# Reading an antibody interface one substitution at a time

The target is the HTH arsR-type domain-containing protein from Pseudomonadota.

Target sequence: MADLFNTLSSGVRREIISLLKDKDLTAGEIADRLDVTKPTLSGHFNVLKSADLIIAERSGTTITYSLNTTVAEELLASLVGLLTSKEKDKG

Starting antibody, heavy-chain then light-chain variable domain, each numbered sequentially from its own first residue: VH: QVQLVQSGAEVKKPGSSVKVSCKASGYTFTEYRMNWVRQAPGQGLEWMGRVSPNDGSTDYAEKFKKRVTITADKSTSTAYMELSSLRSEDTAVYYCARFAPYYPDGTYWGQGTLVTVSS VL: EIVLTQSPDFQSVTPKEKVTITCSANSAVSYIYWYQQKPDQSPKLWVHGTSKLESGVPSRFSGSGSGTDFTLTINSLEAEDAATYYCHHSDDDYSTFGGGTKVEIK

A model of the two together, with the target as the first chain:
């Protein structure tokens, strides 16, 4: 749960997920839309890959990313459970 | 709130150089590339180049490659564009811009800096 | 290097008529942006991701296209739409603008 919150805390990472929800995209296509520095983008990809939210597929010099729908659905289910139940104070 | 504030207008003689500054605020300066675009009077937009503030790496348009130097100072969150060997056709408004045209980050332009090259 | 060619350079159009602006790339691009610029102002992002209107942009505007050919359309021209419109592409190596299309009210 803490790792998932950290994974989704970045606007850039949420935008990457949003783009990939619509279709698979190459690293270049994502980079074009984000205009962030290269190490920053690579760092975001690594965080998302480590959380299994995106899948990288290499073909030659091209990396294509897709959304991991299984993990994304599990995340959605976790958030729905959190929002639909009264959370107790942990004091 | 994201703001890009540029240095003031300059009048330069042919053969000299100009250095325009762009102070960024409201975001993490090292996460986004900073672009420089110019517009001569009555003309279109010309991309000159950009810098990655995290390591200083640059991409330059071929037209400007031999005369432009774009830098970034992380400690002051300020990008710079220096254009050397100025000519009258370099008279233009020079803009810094952050190109991130997606929600919620957005695209931001500085107010522009008029550089006039005259003898 | 990607080159964007806009057409026409200039249009004078009767109010309420349709305006069509084209942007052609010399090789395929994944998307383009459109900017509106009025005299003495910085450009404003108008359409992103080829077809997504920025907040506050009237619904009479639409963007479309793919590959090498992209279009910005104003369905029924209003006086405040008189401006110069630029297409724009950016990738890992460089960025480029089209030459611009000036739209005036006839």

Every structure here, and every verdict of better or worse, comes from a model's scoring of the predicted interface; nothing has been measured.

## The first heavy-chain loop, beside V36

We begin with Y to W at heavy-chain position 32. For binding to the target, this substitution is predicted to be detrimental. In the starting design, Y32 sits in the first heavy-chain loop and rests its ring against the target's V36. With W there, the model no longer places the residue reliably, so there are no new contacts to read. One inference is that the bulkier ring system fits poorly in this spot. The starting design stays as the incumbent, my word for the best design so far.

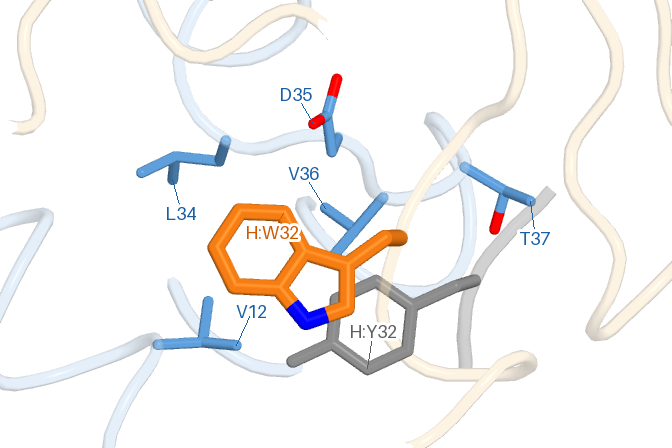
Close-up of Y to W at heavy-chain position 32, with the old side chain gray, the new one orange, and the target's V12, L34, D35, V36 and T37 blue. In every panel, a dashed line is a polar contact in that particular model; the text goes by what most predictions agree on, which may be fewer bonds.

## The light-chain loops, near E15 and R33

Next, Y to H at light-chain position 31, in the first light-chain loop. Versus the incumbent, this substitution is predicted to bind better. The old Y31 lies against the target's R33; the new H31 instead makes a hydrogen bond to the target's E15. Histidine is polar and can carry positive charge, which plausibly suits an acidic neighbor. Other contacts move too. Heavy-chain E31 gains backbone hydrogen bonds to T37 and T40 while giving up its packing against T40, heavy-chain R33 now touches A31, and light-chain D92 loses its backbone hydrogen bond to D32. This design becomes the incumbent.

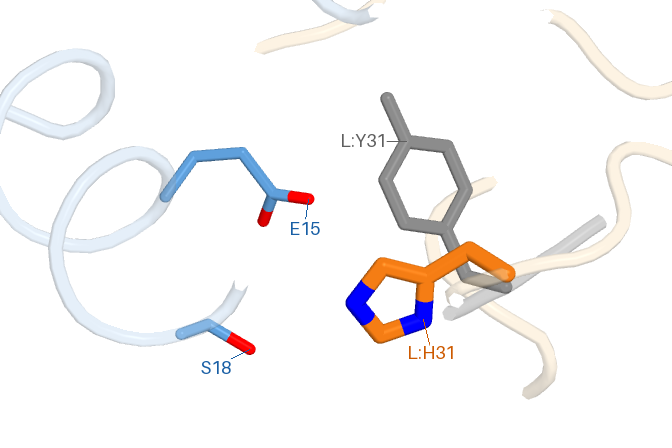
Close-up of Y to H at light-chain position 31, the old binder laid onto the new pose, with the target's E15 and S18.

Staying on the light chain, take S to E at position 90, in the third loop. In simulations of the complex with the target, this variant binds far less favorably than the incumbent. S90 is only lightly in contact with the target's D32 and R33, and E90 has no dependable position in the model. The target offers both an acid and a base here, so charge could cut either way; repulsion from D32 is a possible reason, no more than that. The incumbent keeps S90.

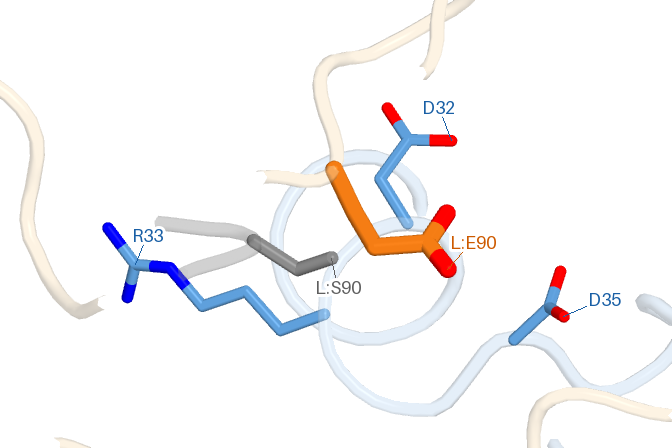
Close-up of S to E at light-chain position 90, with the target's D32, R33 and D35.

## Heavy-chain positions 33 and 102

Now R to P at heavy-chain position 33. One would expect this variant, compared with the incumbent, to bind the target far more weakly. Look at what R33 is doing in the incumbent: a salt bridge with the target's D32, a backbone-to-backbone hydrogen bond with D35, a side-chain hydrogen bond to the backbone of V36, and packing against A31, D35 and V36. Proline has no charge to offer D32, which probably accounts for part of the loss. The model gives P33 no trustworthy placement, and R33 stays.

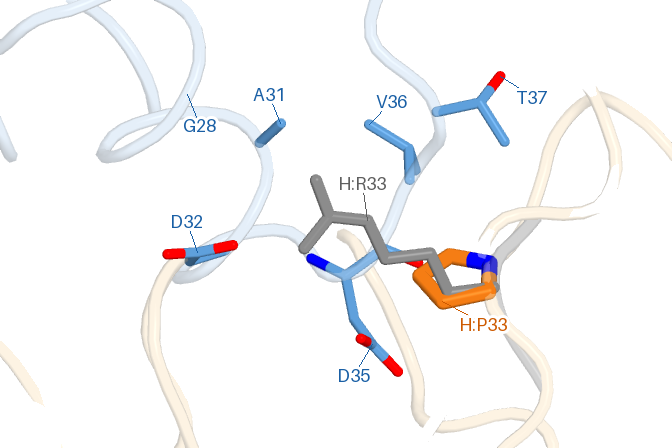
Close-up of R to P at heavy-chain position 33, the variant laid onto the earlier design's pose, with the target's G28, A31, D32, D35, V36 and T37.

Over to the third heavy-chain loop, with Y to K at position 102. For binding to the target, this substitution is predicted to be strongly detrimental. In the incumbent, Y102 packs against two nonpolar target residues, V12 and V36. Lysine brings a positive charge to that greasy surface, a likely mismatch, and its position cannot be read with confidence. Y102 remains.

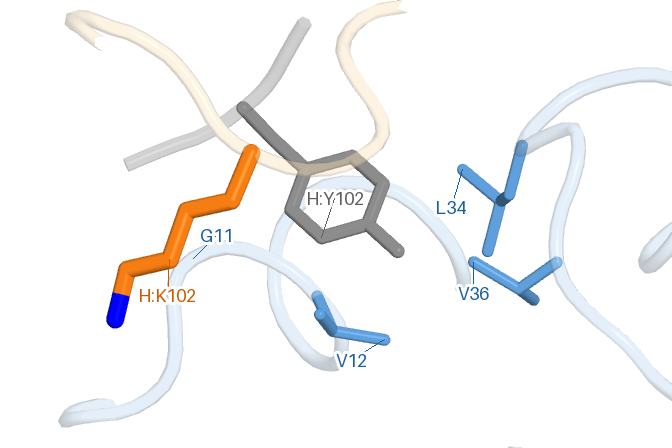
Close-up of Y to K at heavy-chain position 102, the variant laid onto the earlier design's pose, with the target's G11, V12, L34 and V36.

Back to position 32 on the heavy chain, this time Y to N. Versus the incumbent, this substitution is predicted to bind worse. Here we do get a readable pose. Y32's packing on V36 shrinks to marginal contact with D35, V36 and T37. Heavy-chain R33 picks up a salt bridge with D35 but loses its contacts with V36, and light-chain D91 loses a backbone hydrogen bond to the target's R33, even as light-chain H31 comes to rest on that residue. Asparagine is strongly polar, so it may simply be a poor partner for V36. The incumbent still carries Y32.

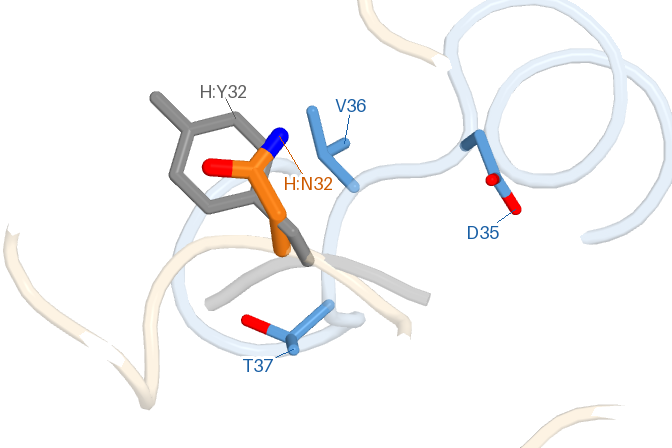
Close-up of Y to N at heavy-chain position 32, with the target's D35, V36 and T37.

The next design makes three heavy-chain substitutions together: R to H at position 33, S to I at position 52 and Y to L at position 102. In simulations of the complex with the target, this triple variant binds far less favorably than the incumbent. R33 and Y102 hold the contacts we have just seen, while S52, in the second loop, only grazes T37. None of the three new residues is placed with confidence. Histidine is less reliably charged than arginine, which may weaken the pairing with D32, but the trio cannot tell us how the blame divides. All three positions stay as they were.

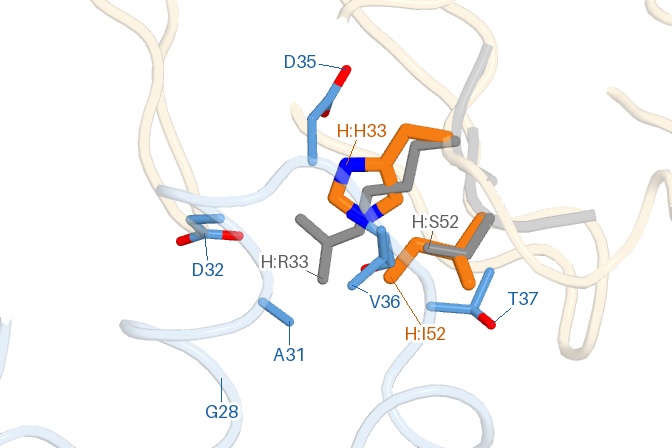
Close-up of R to H at position 33 and S to I at position 52 on the heavy chain, the variant laid onto the earlier design's pose, with the target's G28, A31, D32, D35, V36 and T37.

## The second heavy-chain loop, at position 59

Consider D to S at heavy-chain position 59. One would expect this variant, compared with the incumbent, to bind the target more weakly. That is a puzzle, because D59 sits near the target's D32, negative beside negative, and S59 removes the clash of charge. Yet the whole pose shifts, and S59 makes no lasting contact. Heavy-chain E31 loses backbone hydrogen bonds to T37 and T40, and heavy-chain R33 leaves A31. R33 does gain a salt bridge with D35, and light-chain H31 now packs on and hydrogen-bonds to the target's R33. The contacts do not say why the balance comes out negative. D59 stays.

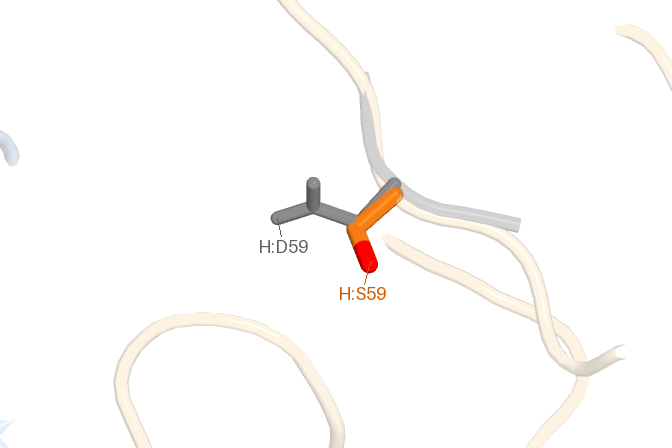
Close-up of D to S at heavy-chain position 59, the old binder laid onto the new pose, with no target residue close enough to be drawn.

Same position, now D to N. For binding to the target, this substitution is predicted to be detrimental. Again the like charge goes, again the pose shifts, and again the new residue finds no steady partner. The same E31 backbone bonds and the same R33 contact with A31 disappear. In exchange, E31 packs on T40, heavy-chain R33 pairs with D35, and light-chain H31 packs on D32. Two neutral replacements give the same direction of result, and the contacts still leave the cause open. The incumbent is unchanged.

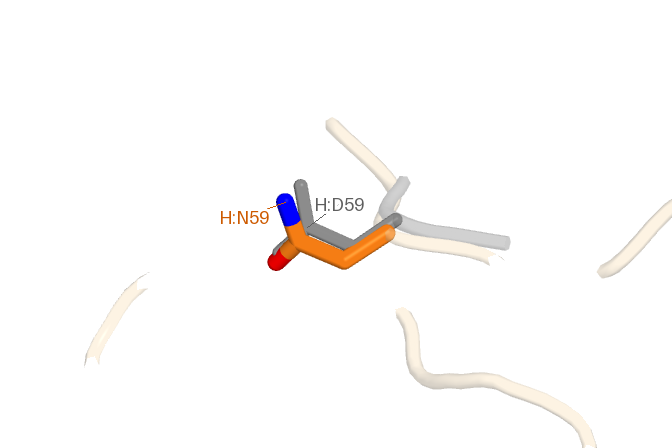
Close-up of D to N at heavy-chain position 59, the old binder laid onto the new pose, with no target residue close enough to be drawn.

## The tip of the third heavy-chain loop

Here we try A to F at heavy-chain position 100. Versus the incumbent, this substitution is predicted to bind worse. Locally it looks productive: A100 has only faint contact with the target's L34 and V36, whereas F100 packs on G11, V12 and L34. Elsewhere, though, E31's backbone hydrogen bonds to T37 and T40 vanish, as does R33's contact with A31. New salt bridges, from heavy-chain R33 to D35 and light-chain D92 to K38, do not make up for it in the prediction. Perhaps the large ring gains its own contacts at the expense of the rest of the interface. A100 is retained.

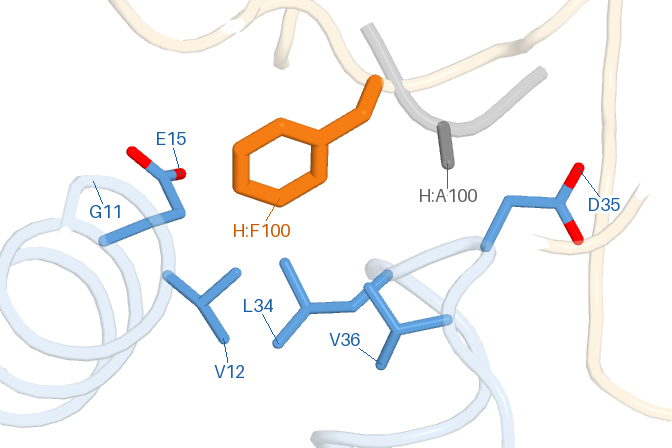
Close-up of A to F at heavy-chain position 100, with the target's G11, V12, E15, L34, D35 and V36.

## Polar and charged residues across both chains

Three heavy-chain substitutions arrive together: E to S at position 31, N to H at position 35 and R to Y at position 50. In simulations of the complex with the target, this variant binds far less favorably than the incumbent. E31 works through its backbone, bonding to T37 and T40. N35 hydrogen-bonds to D35, and R50, in the second loop, forms salt bridges with D32 and D35. None of the replacements has a reliable placement. Losing R50's positive charge between two acids is a reasonable suspect, but this trio does not isolate it. The incumbent holds.

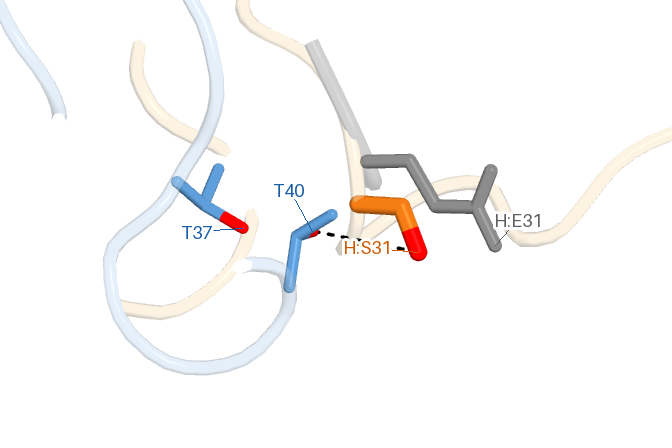
Close-up of E to S at heavy-chain position 31, with the target's T37 and T40.

Another trio spans both chains: F to L at heavy-chain position 99, H to E at light-chain position 31 and D to Y at light-chain position 91. One would expect this variant, compared with the incumbent, to bind the target far more weakly. F99 packs on D35, H31 hydrogen-bonds to E15, and D91 both packs on the target's R33 and bonds to it through its backbone. E31 on the light chain would set an acid near E15, a probable source of repulsion. The model settles on no clear position for any of the three, and their effects cannot be separated. Nothing is carried forward.

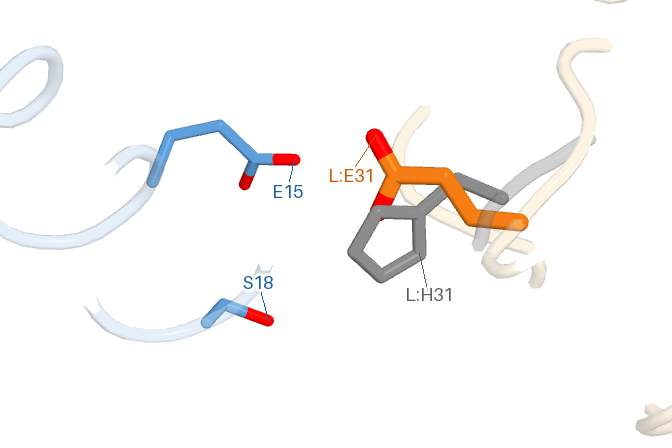
Close-up of H to E at light-chain position 31, the variant laid onto the earlier design's pose, with the target's E15 and S18.

Now R to N at heavy-chain position 50, on its own. For binding to the target, this substitution is predicted to be strongly detrimental. R50 bridges to both D32 and D35; asparagine is uncharged and can form neither salt bridge, which likely explains much of the drop. N50 itself is not confidently placed. R50 remains in the incumbent.

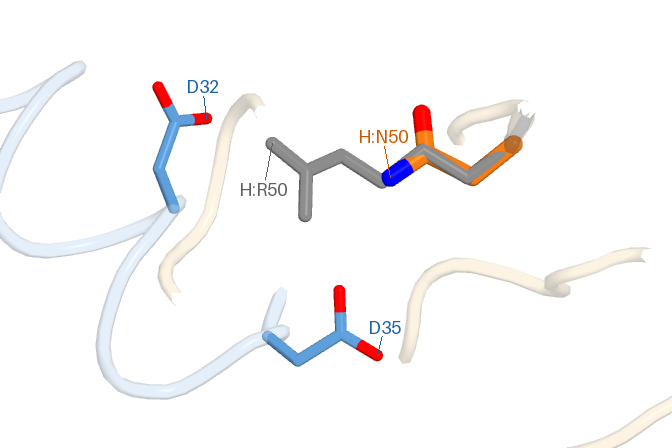
Close-up of R to N at heavy-chain position 50, the variant laid onto the earlier design's pose, with the target's D32 and D35.

## The first heavy-chain loop again

We return to heavy-chain position 32 with Y to T. Versus the incumbent, this substitution is predicted to bind better. T32 has only marginal contact with D35, V36 and T37, much like N32 before it, and R33 loses its packing on V36. But heavy-chain Y102 gains a hydrogen bond to E15, and its neighbor Y103 now packs on V36. Threonine is small like asparagine but less polar, and that combination may be what suits this spot. T32 joins the incumbent.

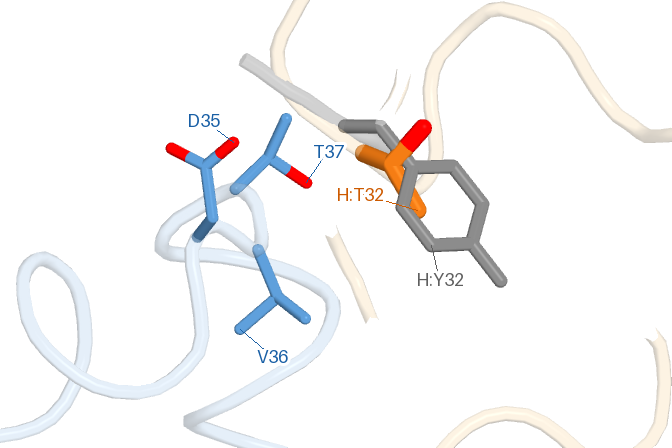
Close-up of Y to T at heavy-chain position 32, with the target's D35, V36 and T37.

Next door, R to I at heavy-chain position 33. In simulations of the complex with the target, this variant binds far less favorably than the incumbent. R33 still has its salt bridge with D32 and its hydrogen bonds to D35 and V36. Isoleucine has bulk but no charge, so the bridge to D32 cannot form, a likely part of the cost. Its placement is uncertain, and R33 stays.

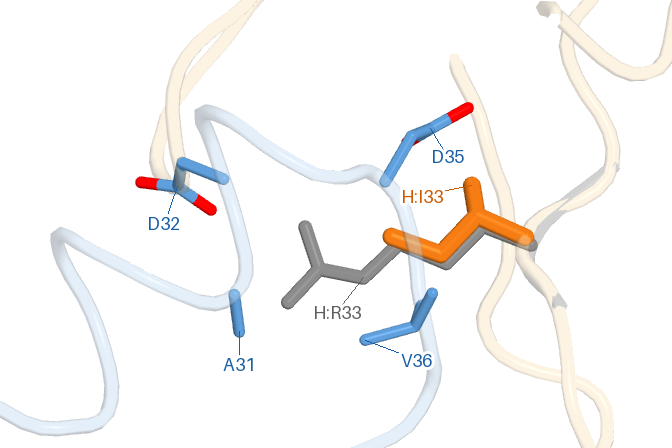
Close-up of R to I at heavy-chain position 33, the variant laid onto the earlier design's pose, with the target's A31, D32, D35 and V36.

Three more on the heavy chain: E to K at position 31, N to Y at position 35 and Y to K at position 103. One would expect this variant, compared with the incumbent, to bind the target far more weakly. At stake are E31's backbone bonds to T37 and T40, N35's hydrogen bond to D35, and Y103's packing on V12 and V36. A charged K103 against those two valines looks unfavorable, though the three changes are not separable and none is confidently placed. The incumbent is kept.

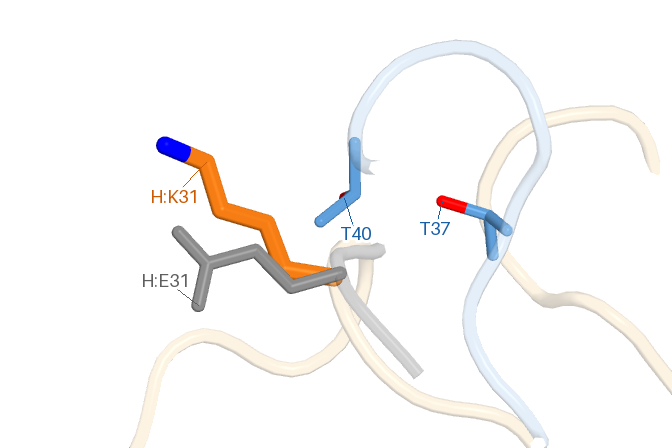
Close-up of E to K at heavy-chain position 31, the variant laid onto the earlier design's pose, with the target's T37 and T40.

## Both chains around D32 and R33

This design combines R to K at heavy-chain position 33 with S to I at position 90 and D to N at position 92 on the light chain. For binding to the target, the combination is predicted to be beneficial. K33 keeps the salt bridge with D32 and the backbone bond with D35, and packs on D32, D35 and V36, though it gives up A31 and the side-chain bond to V36's backbone. I90 now packs on the target's R33 and D35. N92, where D92 had little contact, packs on E29 and R33 and hydrogen-bonds to R33. Around them, heavy-chain R50 adds packing on D32 and a hydrogen bond to its backbone, light-chain S30 switches its hydrogen bond from R33 to D22, and light-chain D91 loses its packing and backbone bond to R33. Lysine's retained positive charge plausibly helps K33 succeed R33, but credit for the gain belongs to the trio. All three are carried forward.

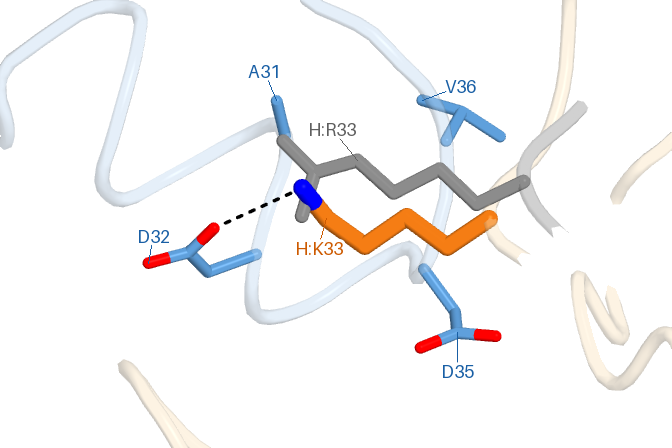
Close-up of R to K at heavy-chain position 33, with the target's A31, D32, D35 and V36.

That last design is the overall best, predicted to bind far better than the starting antibody, with moderate confidence in its interface.

Final sequence, heavy-chain then light-chain: VH: QVQLVQSGAEVKKPGSSVKVSCKASGYTFTETKMNWVRQAPGQGLEWMGRVSPNDGSTDYAEKFKKRVTITADKSTSTAYMELSSLRSEDTAVYYCARFAPYYPDGTYWGQGTLVTVSS VL: EIVLTQSPDFQSVTPKEKVTITCSANSAVSHIYWYQQKPDQSPKLWVHGTSKLESGVPSRFSGSGSGTDFTLTINSLEAEDAATYYCHHIDNDYSTFGGGTKVEIK

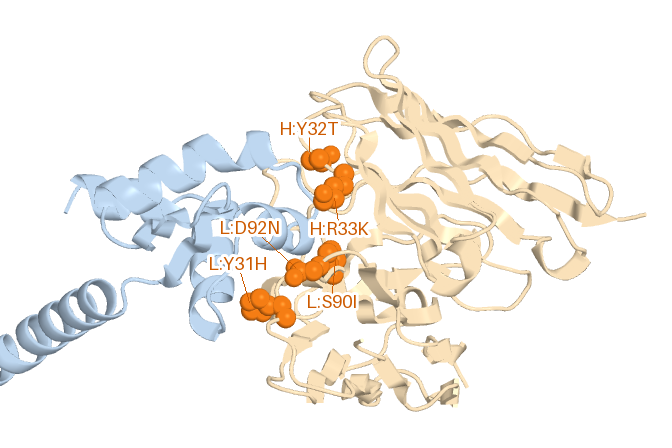
The whole final complex, target pale blue and binder pale orange, with the side chains that differ from the start as orange spheres.

## What this target wants from a binder

The predictions favor positive charge facing the target's D32 and D35. Heavy-chain position 50 wants arginine: asparagine alone is predicted to cost a great deal. Position 33 wants a long, positively charged side chain; proline and isoleucine each fail there, histidine fails within a trio, and lysine appears in a winning one. N35 adds a hydrogen bond to D35, and its replacements appear only in losing combinations.

Near V12, L34 and V36, the predictions favor the tyrosines at heavy-chain 102 and 103. Lysine at 102 is strongly disfavored; the evidence at 103 comes only from a trio. Position 32 favors threonine over tyrosine, with tryptophan and asparagine both worse. Position 100 favors a small alanine, since phenylalanine loses despite its added packing. D59 is best left alone, for reasons the contacts do not reveal.

On the light chain, histidine at position 31 is favored over tyrosine, and in the final model it hydrogen-bonds to S18 rather than E15. Position 90 should avoid glutamate; isoleucine there, like asparagine at 92, looks promising but is tested only in company. D91 forms a salt bridge with the target's R33 in the final model, a sensible pairing of opposite charges to preserve.

The broader lesson is to match charge to the acids, keep lysine away from the valines, and distrust a new contact until the rest of the interface is seen to hold.